# Reading the interface of a minibinder for a Photobacterium orphan protein

The target is an orphan protein from Photobacterium, or possibly one domain of it: MYIEHKHFKLPNNASEVDVFISPTGDIEVMIEGNQQVLKGDFHNLSFKKMNAGIDLIYKTRSKKSSWDIILTPQDAEMVTKMMNEADENYEIIMRDL

The starting design is a minibinder of 92 residues: DLEDLTPEKFEKLINKLAEKFGVKRAFIKINGVEEEVSVEELIRRVKALAAAGGREPIDLTLVAPDRTIELPVVTEGGIVKLQAFYVRRYNN

Predicted structure:
């Protein structure tokens, strides 16, 4: 499998998360001290500007699978970059081998 | 596995990664023993192991300024079998 990964250290509350992104549009967020893995896909993700930062929101009709996390603007920008690049990077690298 | 590659396609893959990401350092790990090598030597050794015809699991790491790329492969029957493809960006 092809997976893009980055670790983020969230400010002020010392929380740390690992974000995993696939070229097929899947995202996983693992919170350090992990009791739960947050899973989603790009089609149901959105970002919302908040006073505390940028809220990354995964919302489906099933509220049980919905979640959100607050990121700094800088980290939200990086996640967006990773989401936009994962499919393109995989295609460019693996096509025409 | 993710993709079966001829030695020539494997070389092309490594060269594309080196060019695209500006790879500076490379590592080969066989049987738990890791060694730093040039990108050119990484390619040469993997192609040689594939040509030797045995089965050899190899963990390859390419190091670029902003990420590492991890490529677990198995050489077998003249083929480089790419098992996975991990791209890990560094912490800020």
């Amino acid at each position: 499998m092809y997976i893009e990964h980055k670790h983020f250290k969230l400010p002020n509350n010392a929380s740390e998360v690992d974000v995993f992104i696939s070229p097929t549009g899947d995202i996983e967020v693992m919170i350090e001290g992990n009791q739960q893995v947050l899973k989603g896909d790009f089609h149901n993700l959105s970002f919302k500007k908040m006073n505390a930062g940028i809220d990354l929101i995964y919302k489906t009709r099933s509220k049980k699978s919905s979640w959100d996390i607050i990121l700094t603007p800088q980290d939200a920008e990086m996640v967006t970059k990773m989401m936009n690049e994962a499919d393109e990077n995989y295609e460019i690298i693996m096509r025409d081998l | 596995d993710l993709e079966d590659l001829t030695p020539e396609k494997f070389e092309k893959l490594i060269n594309k990664l080196a060019e695209k990401f500006g790879v500076k350092r490379a590592f080969i790990k066989i049987n738990g023993v890791e060694e730093e090598v040039s990108v050119e030597e990484l390619i040469r050794r993997v192609k040689a192991l594939a040509a030797a015809g045995g089965r050899e699991p190899i963990d390859l790491t390419l190091v670029a300024p902003d990420r590492t790329i991890e490529l677990p492969v198995v050489t077998e029957g003249g083929i480089v079998k790419l098992q996975a493809f991990y791209v890990r960006r560094y912490n800020n």

The site has two parts. The target's first strand, Met1 to His7, pairs with binder strand 7, while target residues Asn89 to Leu97, a helix end and its tail, lie against binder helix 1. All structures and outcomes here are computed predictions, and none comes from experiment. Each variant is built on, and compared with, the working design, meaning the best so far.

## p.Asn91His

Can histidine replace this loop asparagine? The mutation is predicted to destabilize the complex greatly. Binder Asn91 rests against target His7, and the variant has no reliable pose. The larger ring may not fit there.

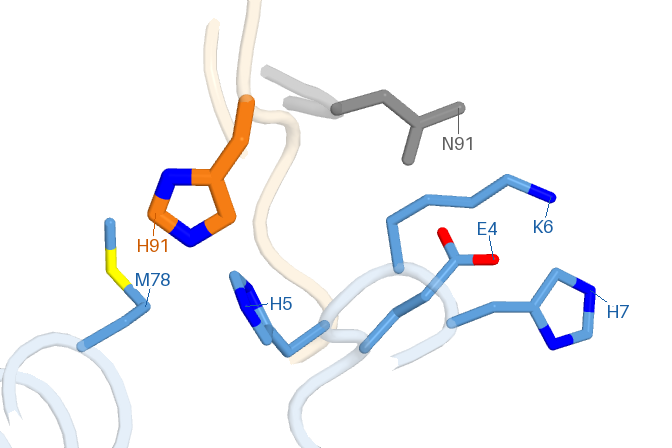
Binder p.Asn91His near target Lys6 and His7, with the old side chain gray, the new one orange and target residues blue. Each close-up shows one of several predicted models, with close polar atoms joined by dashes; the text goes by what most predictions agree on, which may be fewer bonds.

## p.Asn92Asp

What does an acid do at the binder's last residue? Predicted stability is about the same, so Asn92 stays. Where asparagine only grazes target Lys6, aspartate forms a salt bridge with it. However, binder Arg89 loses contact with target Met78, which may offset the gain.

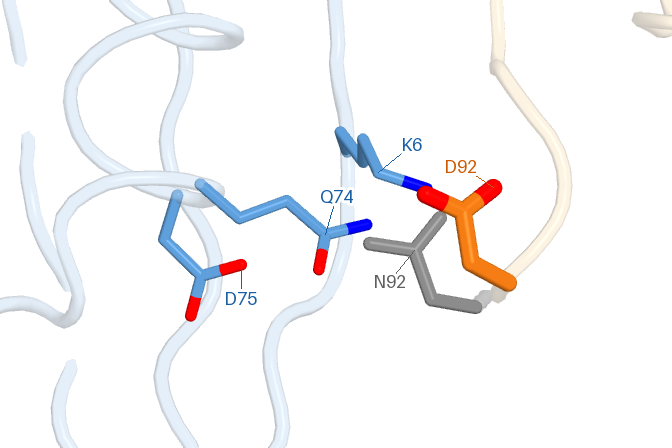
Binder p.Asn92Asp with target Lys6, Gln74 and Asp75.

## p.Leu13Gly

What happens when helix 1 gives up this side chain? A far weaker binder is expected. Binder Leu13 lies against target Leu97, and with glycine no dependable pose emerges. Glycine removes a hydrophobic contact and probably loosens the helix too.

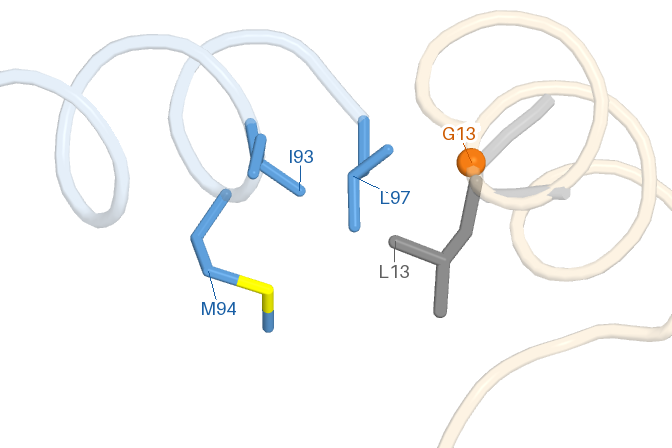
Binder p.Leu13Gly, laid onto the earlier design's pose, with target Ile93, Met94 and Leu97.

## p.Phe21Thr

Can threonine stand in for an aromatic ring? It is predicted to destabilize the complex severely. Binder Phe21 covers target Ile93, and the variant cannot be placed with confidence. A short, polar side chain probably cannot cover that hydrophobic surface.

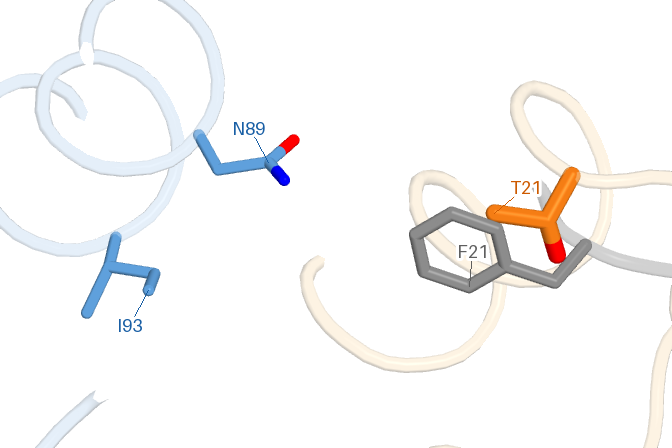
Binder p.Phe21Thr with target Asn89 and Ile93.

## p.Asn92Glu

How does glutamate fare at the binder's end? This variant is expected to be a weaker binder. Like asparagine, it only brushes target Lys6. Binder Lys12 gains packing against target Asp96, while binder Arg89 loses target Met78. Since aspartate is tolerated, charge alone is an unlikely cause; the missing salt bridge may matter.

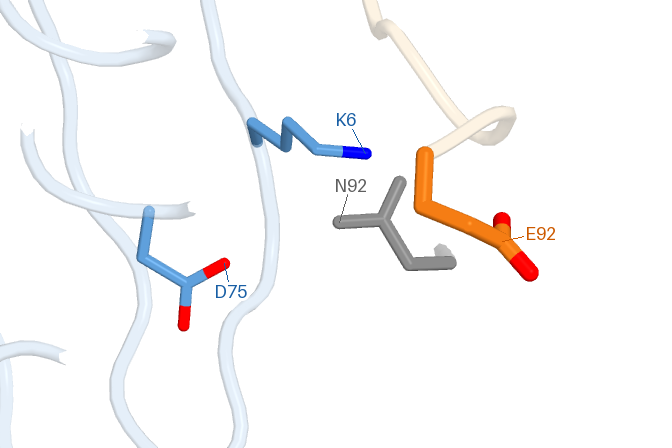
Binder p.Asn92Glu with target Lys6 and Asp75.

## p.Arg89Gly

What follows from putting glycine here in strand 7? The prediction is a greatly destabilized complex, with no trustworthy pose. Binder Arg89 forms salt bridges with target Glu4 and Glu85, bonds through its backbone to target His5, and lies against target Lys6, Met78 and Met82. Losing that side chain probably costs far more than any relief of repulsion from nearby target Lys81.

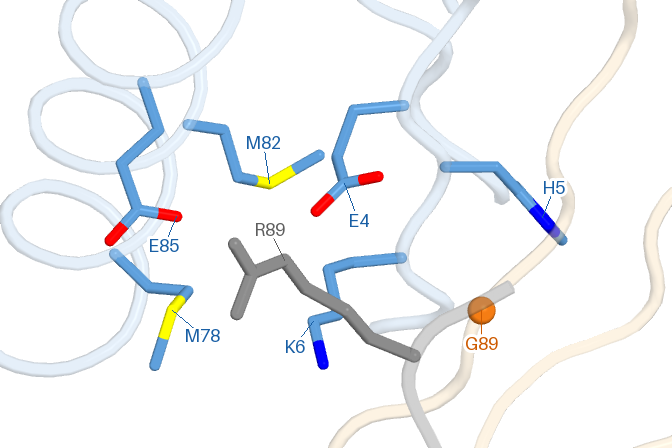
Binder p.Arg89Gly with target Glu4, His5, Lys6, Met78, Met82 and Glu85.

## p.Phe85Met

Does a flexible chain suit this strand position as well as a ring? Methionine is predicted to stabilize the complex greatly, and it enters the working design. It keeps the backbone hydrogen bonds to target Met1 and Ile3 and the packing against target Tyr2 and Ile93, but drops target Met94. Binder Arg88 loses its hydrogen bond to target His5, and binder Arg89 is no longer close to target Lys81. Methionine may fit more easily between the target's strand and helix, though the contacts do not explain so large a gain.

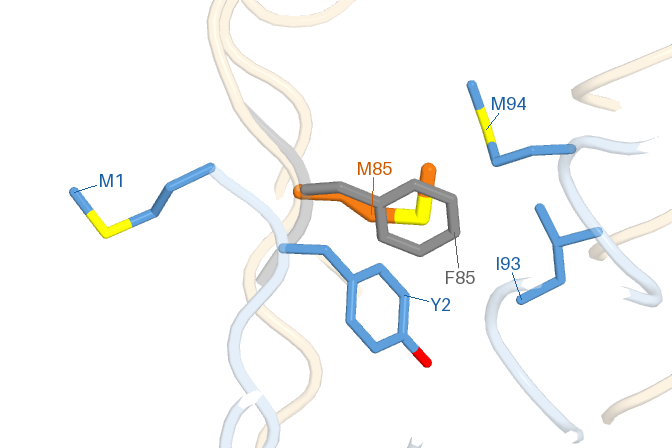
Binder p.Phe85Met with target Met1, Tyr2, Ile93 and Met94.

## p.Leu17Tyr

What does a larger side chain do in helix 1? Tyrosine is predicted to destabilize the complex. It touches target Ile93 as leucine does, but binder Phe21 loses that residue and binder Lys20 loses target Asn89. The bulkier ring plausibly displaces its neighbours.

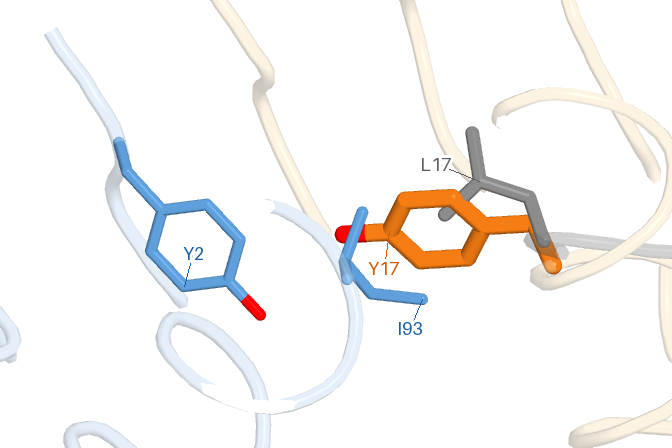
Binder p.Leu17Tyr with target Tyr2 and Ile93.

## p.Arg88Leu

What if this strand arginine becomes hydrophobic? The variant is expected to be a much weaker binder. Binder Arg88 leans on target His5. Leucine instead meets target Tyr2 and Glu4 and pairs with the backbone of target Ile3 and His5, previously the role of binder Val87. The pose shifts, and binder Leu2 and Glu3 lose their contacts, suggesting that the strand slips into a poorer register.

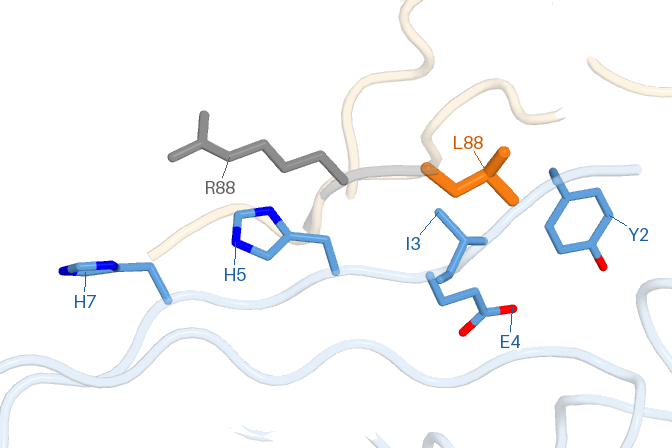
Binder p.Arg88Leu with target Tyr2, Ile3, Glu4, His5 and His7.

## p.Lys20His

Can histidine take over from this helix lysine? A stronger binder is expected, and His20 joins Met85 in the working design. Histidine keeps the hydrogen bond to target Asn89 and the packing against target Ile92 and Ile93, while packing against Asn89 passes to binder Phe21. Binder Arg88 and Asn92 gain hydrogen bonds to target His5 and Lys6, respectively. The compact ring may let both parts of the interface settle.

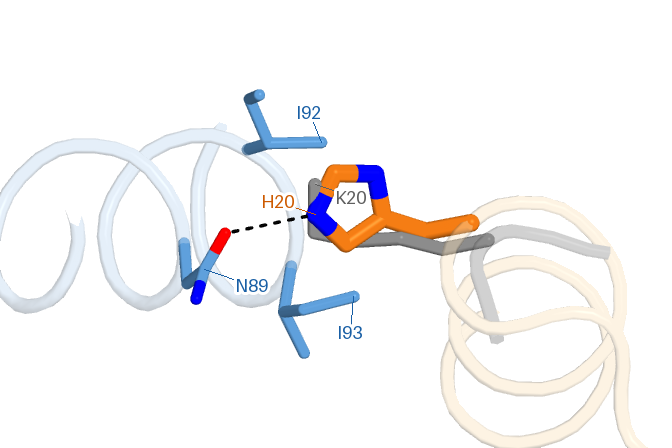
Binder p.Lys20His with target Asn89, Ile92 and Ile93.

## p.Arg67Leu

How does leucine fare in place of arginine in strand 5? It is predicted to destabilize the complex sharply, leaving no reliable pose. Binder Arg67 only skims target Glu4 and Asn89, so direct contacts do not explain this. Its charge, or a role in the binder's fold, may matter.

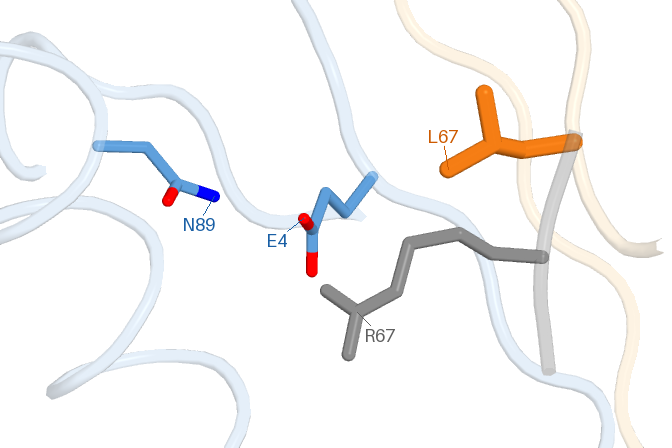
Binder p.Arg67Leu with target Glu4 and Asn89.

## p.Gln83Glu

What comes of turning this loop amide into an acid? The expected result is a weaker binder. Both residues hardly reach target Met1. Elsewhere, binder Arg88 and Asn92 lose their hydrogen bonds to the target, and binder Arg89 again nears target Lys81, so the effect appears indirect.

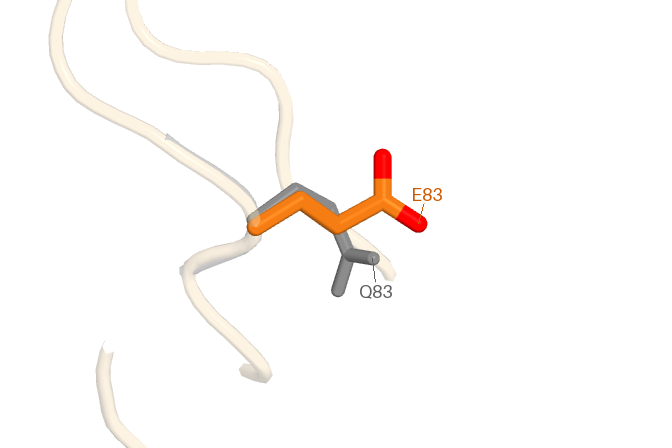
Binder p.Gln83Glu, with no target residue close enough to draw.

## p.Arg88Glu

What does reversing this charge do? It is predicted to destabilize the complex. Glutamate still touches target His5 but lacks arginine's hydrogen bond to it. Binder Asn91 leaves target His7 and replaces binder Asn92 in bonding to target Lys6. As leucine also fares poorly, arginine may help position this end of the strand.

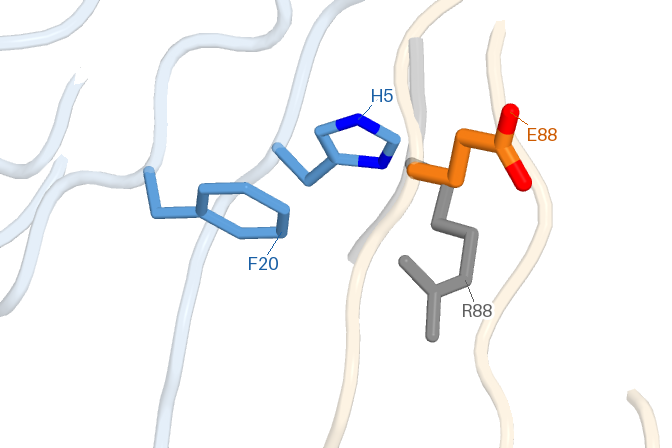
Binder p.Arg88Glu with target His5 and Phe20.

## p.Ala84Gly

Does this methyl group in strand 7 matter? Predicted stability hardly changes, and Ala84 remains. Either residue makes only marginal contact with target Met1. Binder Met85 and Tyr86 gain packing against target Met94 and Ile3, respectively, perhaps balancing the lost hydrogen bond from binder Arg88 to target His5.

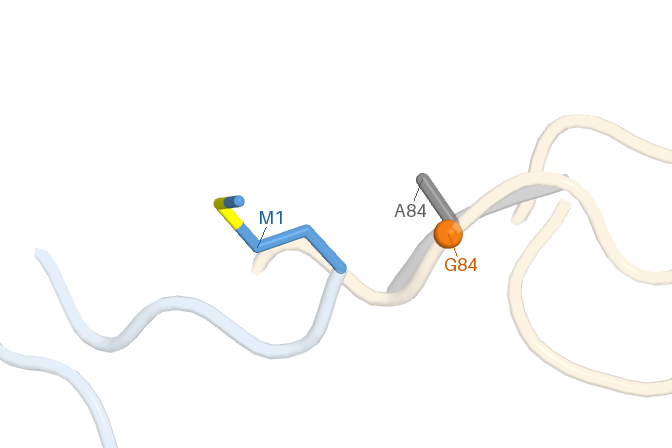
Binder p.Ala84Gly with target Met1.

## p.Glu3Val

What does valine offer over glutamate in strand 1? The variant is expected to be neither stronger nor weaker, so Glu3 stays. Both side chains rest against target Met94, suggesting that this contact needs no charge. Binder Arg88 loses its hydrogen bond to target His5 without evident cost.

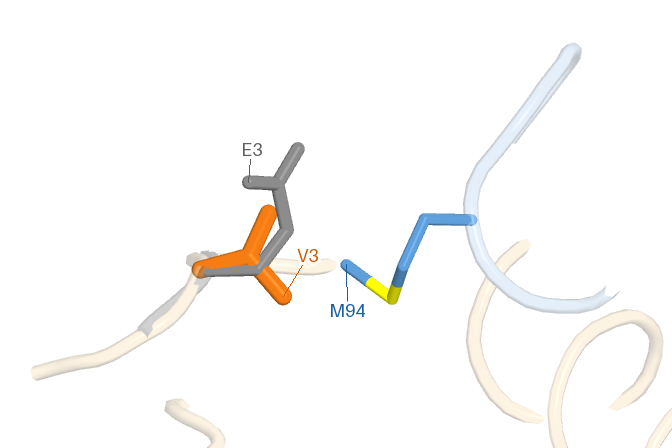
Binder p.Glu3Val with target Met94.

## p.Phe21Thr alongside His20 and Met85

Does threonine behave differently in the present working design? Again, a far weaker binder is predicted. Binder Phe21 now lies against target Asn89 and Ile93, whereas threonine holds no lasting contact. The pose shifts, and binder Arg88, Tyr90 and Asn91 lose interactions with the target's first strand. The ring seems to help seat the whole binder.

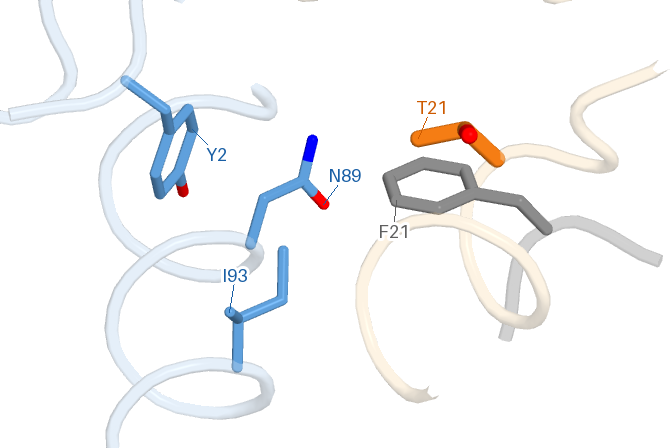
Binder p.Phe21Thr with target Tyr2, Asn89 and Ile93.

## p.Leu2Ile

Does moving a side-chain branch in strand 1 matter? The complex is predicted to be about as stable, and Leu2 is retained. Both isomers touch target Met1. Binder Glu3 loses target Met94, and binder Asn92 loses its hydrogen bond to target Lys6, apparently at little cost.

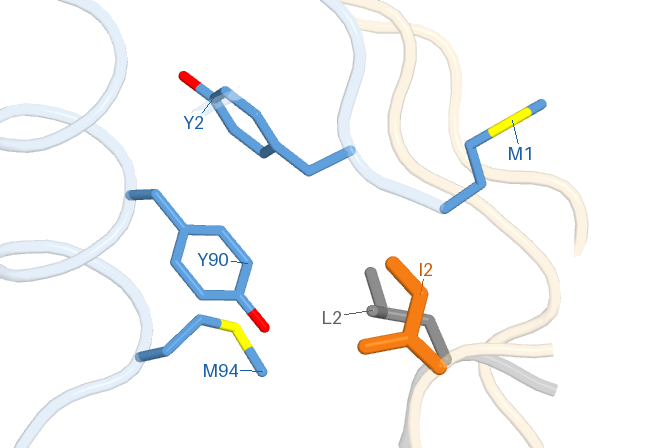
Binder p.Leu2Ile with target Met1, Tyr2, Tyr90 and Met94.

## The resulting design: p.Lys20His/p.Phe85Met

The best design has a confidently modelled interface and is expected to be a far stronger binder than the start: DLEDLTPEKFEKLINKLAEHFGVKRAFIKINGVEEEVSVEELIRRVKALAAAGGREPIDLTLVAPDRTIELPVVTEGGIVKLQAMYVRRYNN

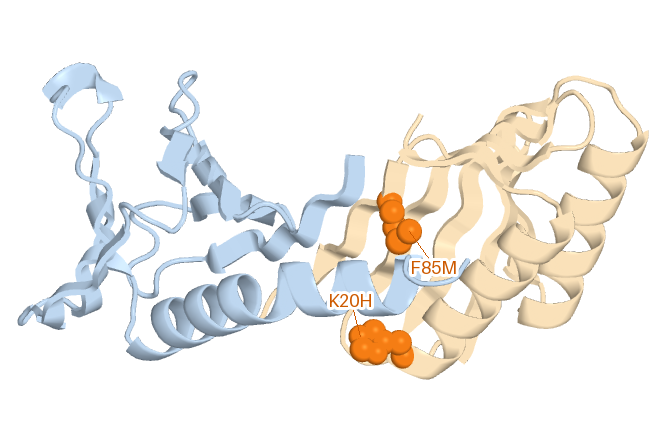
The final complex, with the target pale blue, the binder pale orange and the side chains of p.Lys20His/p.Phe85Met as orange spheres.

## What this target wants from a binder

The predictions favor a binder strand paired in register with target Met1 to His5, through binder residues 85, 87 and 89. Along it, they prefer methionine to phenylalanine at 85, arginine at 88 beside target His5, and arginine at 89 to reach target Glu4 and Glu85.

On binder helix 1, they favor hydrophobic Leu13, Leu17 and Phe21 over target Leu97 and Ile93, with His20 hydrogen bonding to target Asn89. They also favor keeping binder Arg67, Gln83 and Asn91, despite their modest contacts.

Binder positions 2, 3 and 84 tolerate the substitutions tried, and 92 accepts aspartate better than glutamate. The changes to avoid, by these predictions, are shrinking binder residues 13, 21 or 89, putting tyrosine at 17, and trading the arginine at 88 for leucine or glutamate.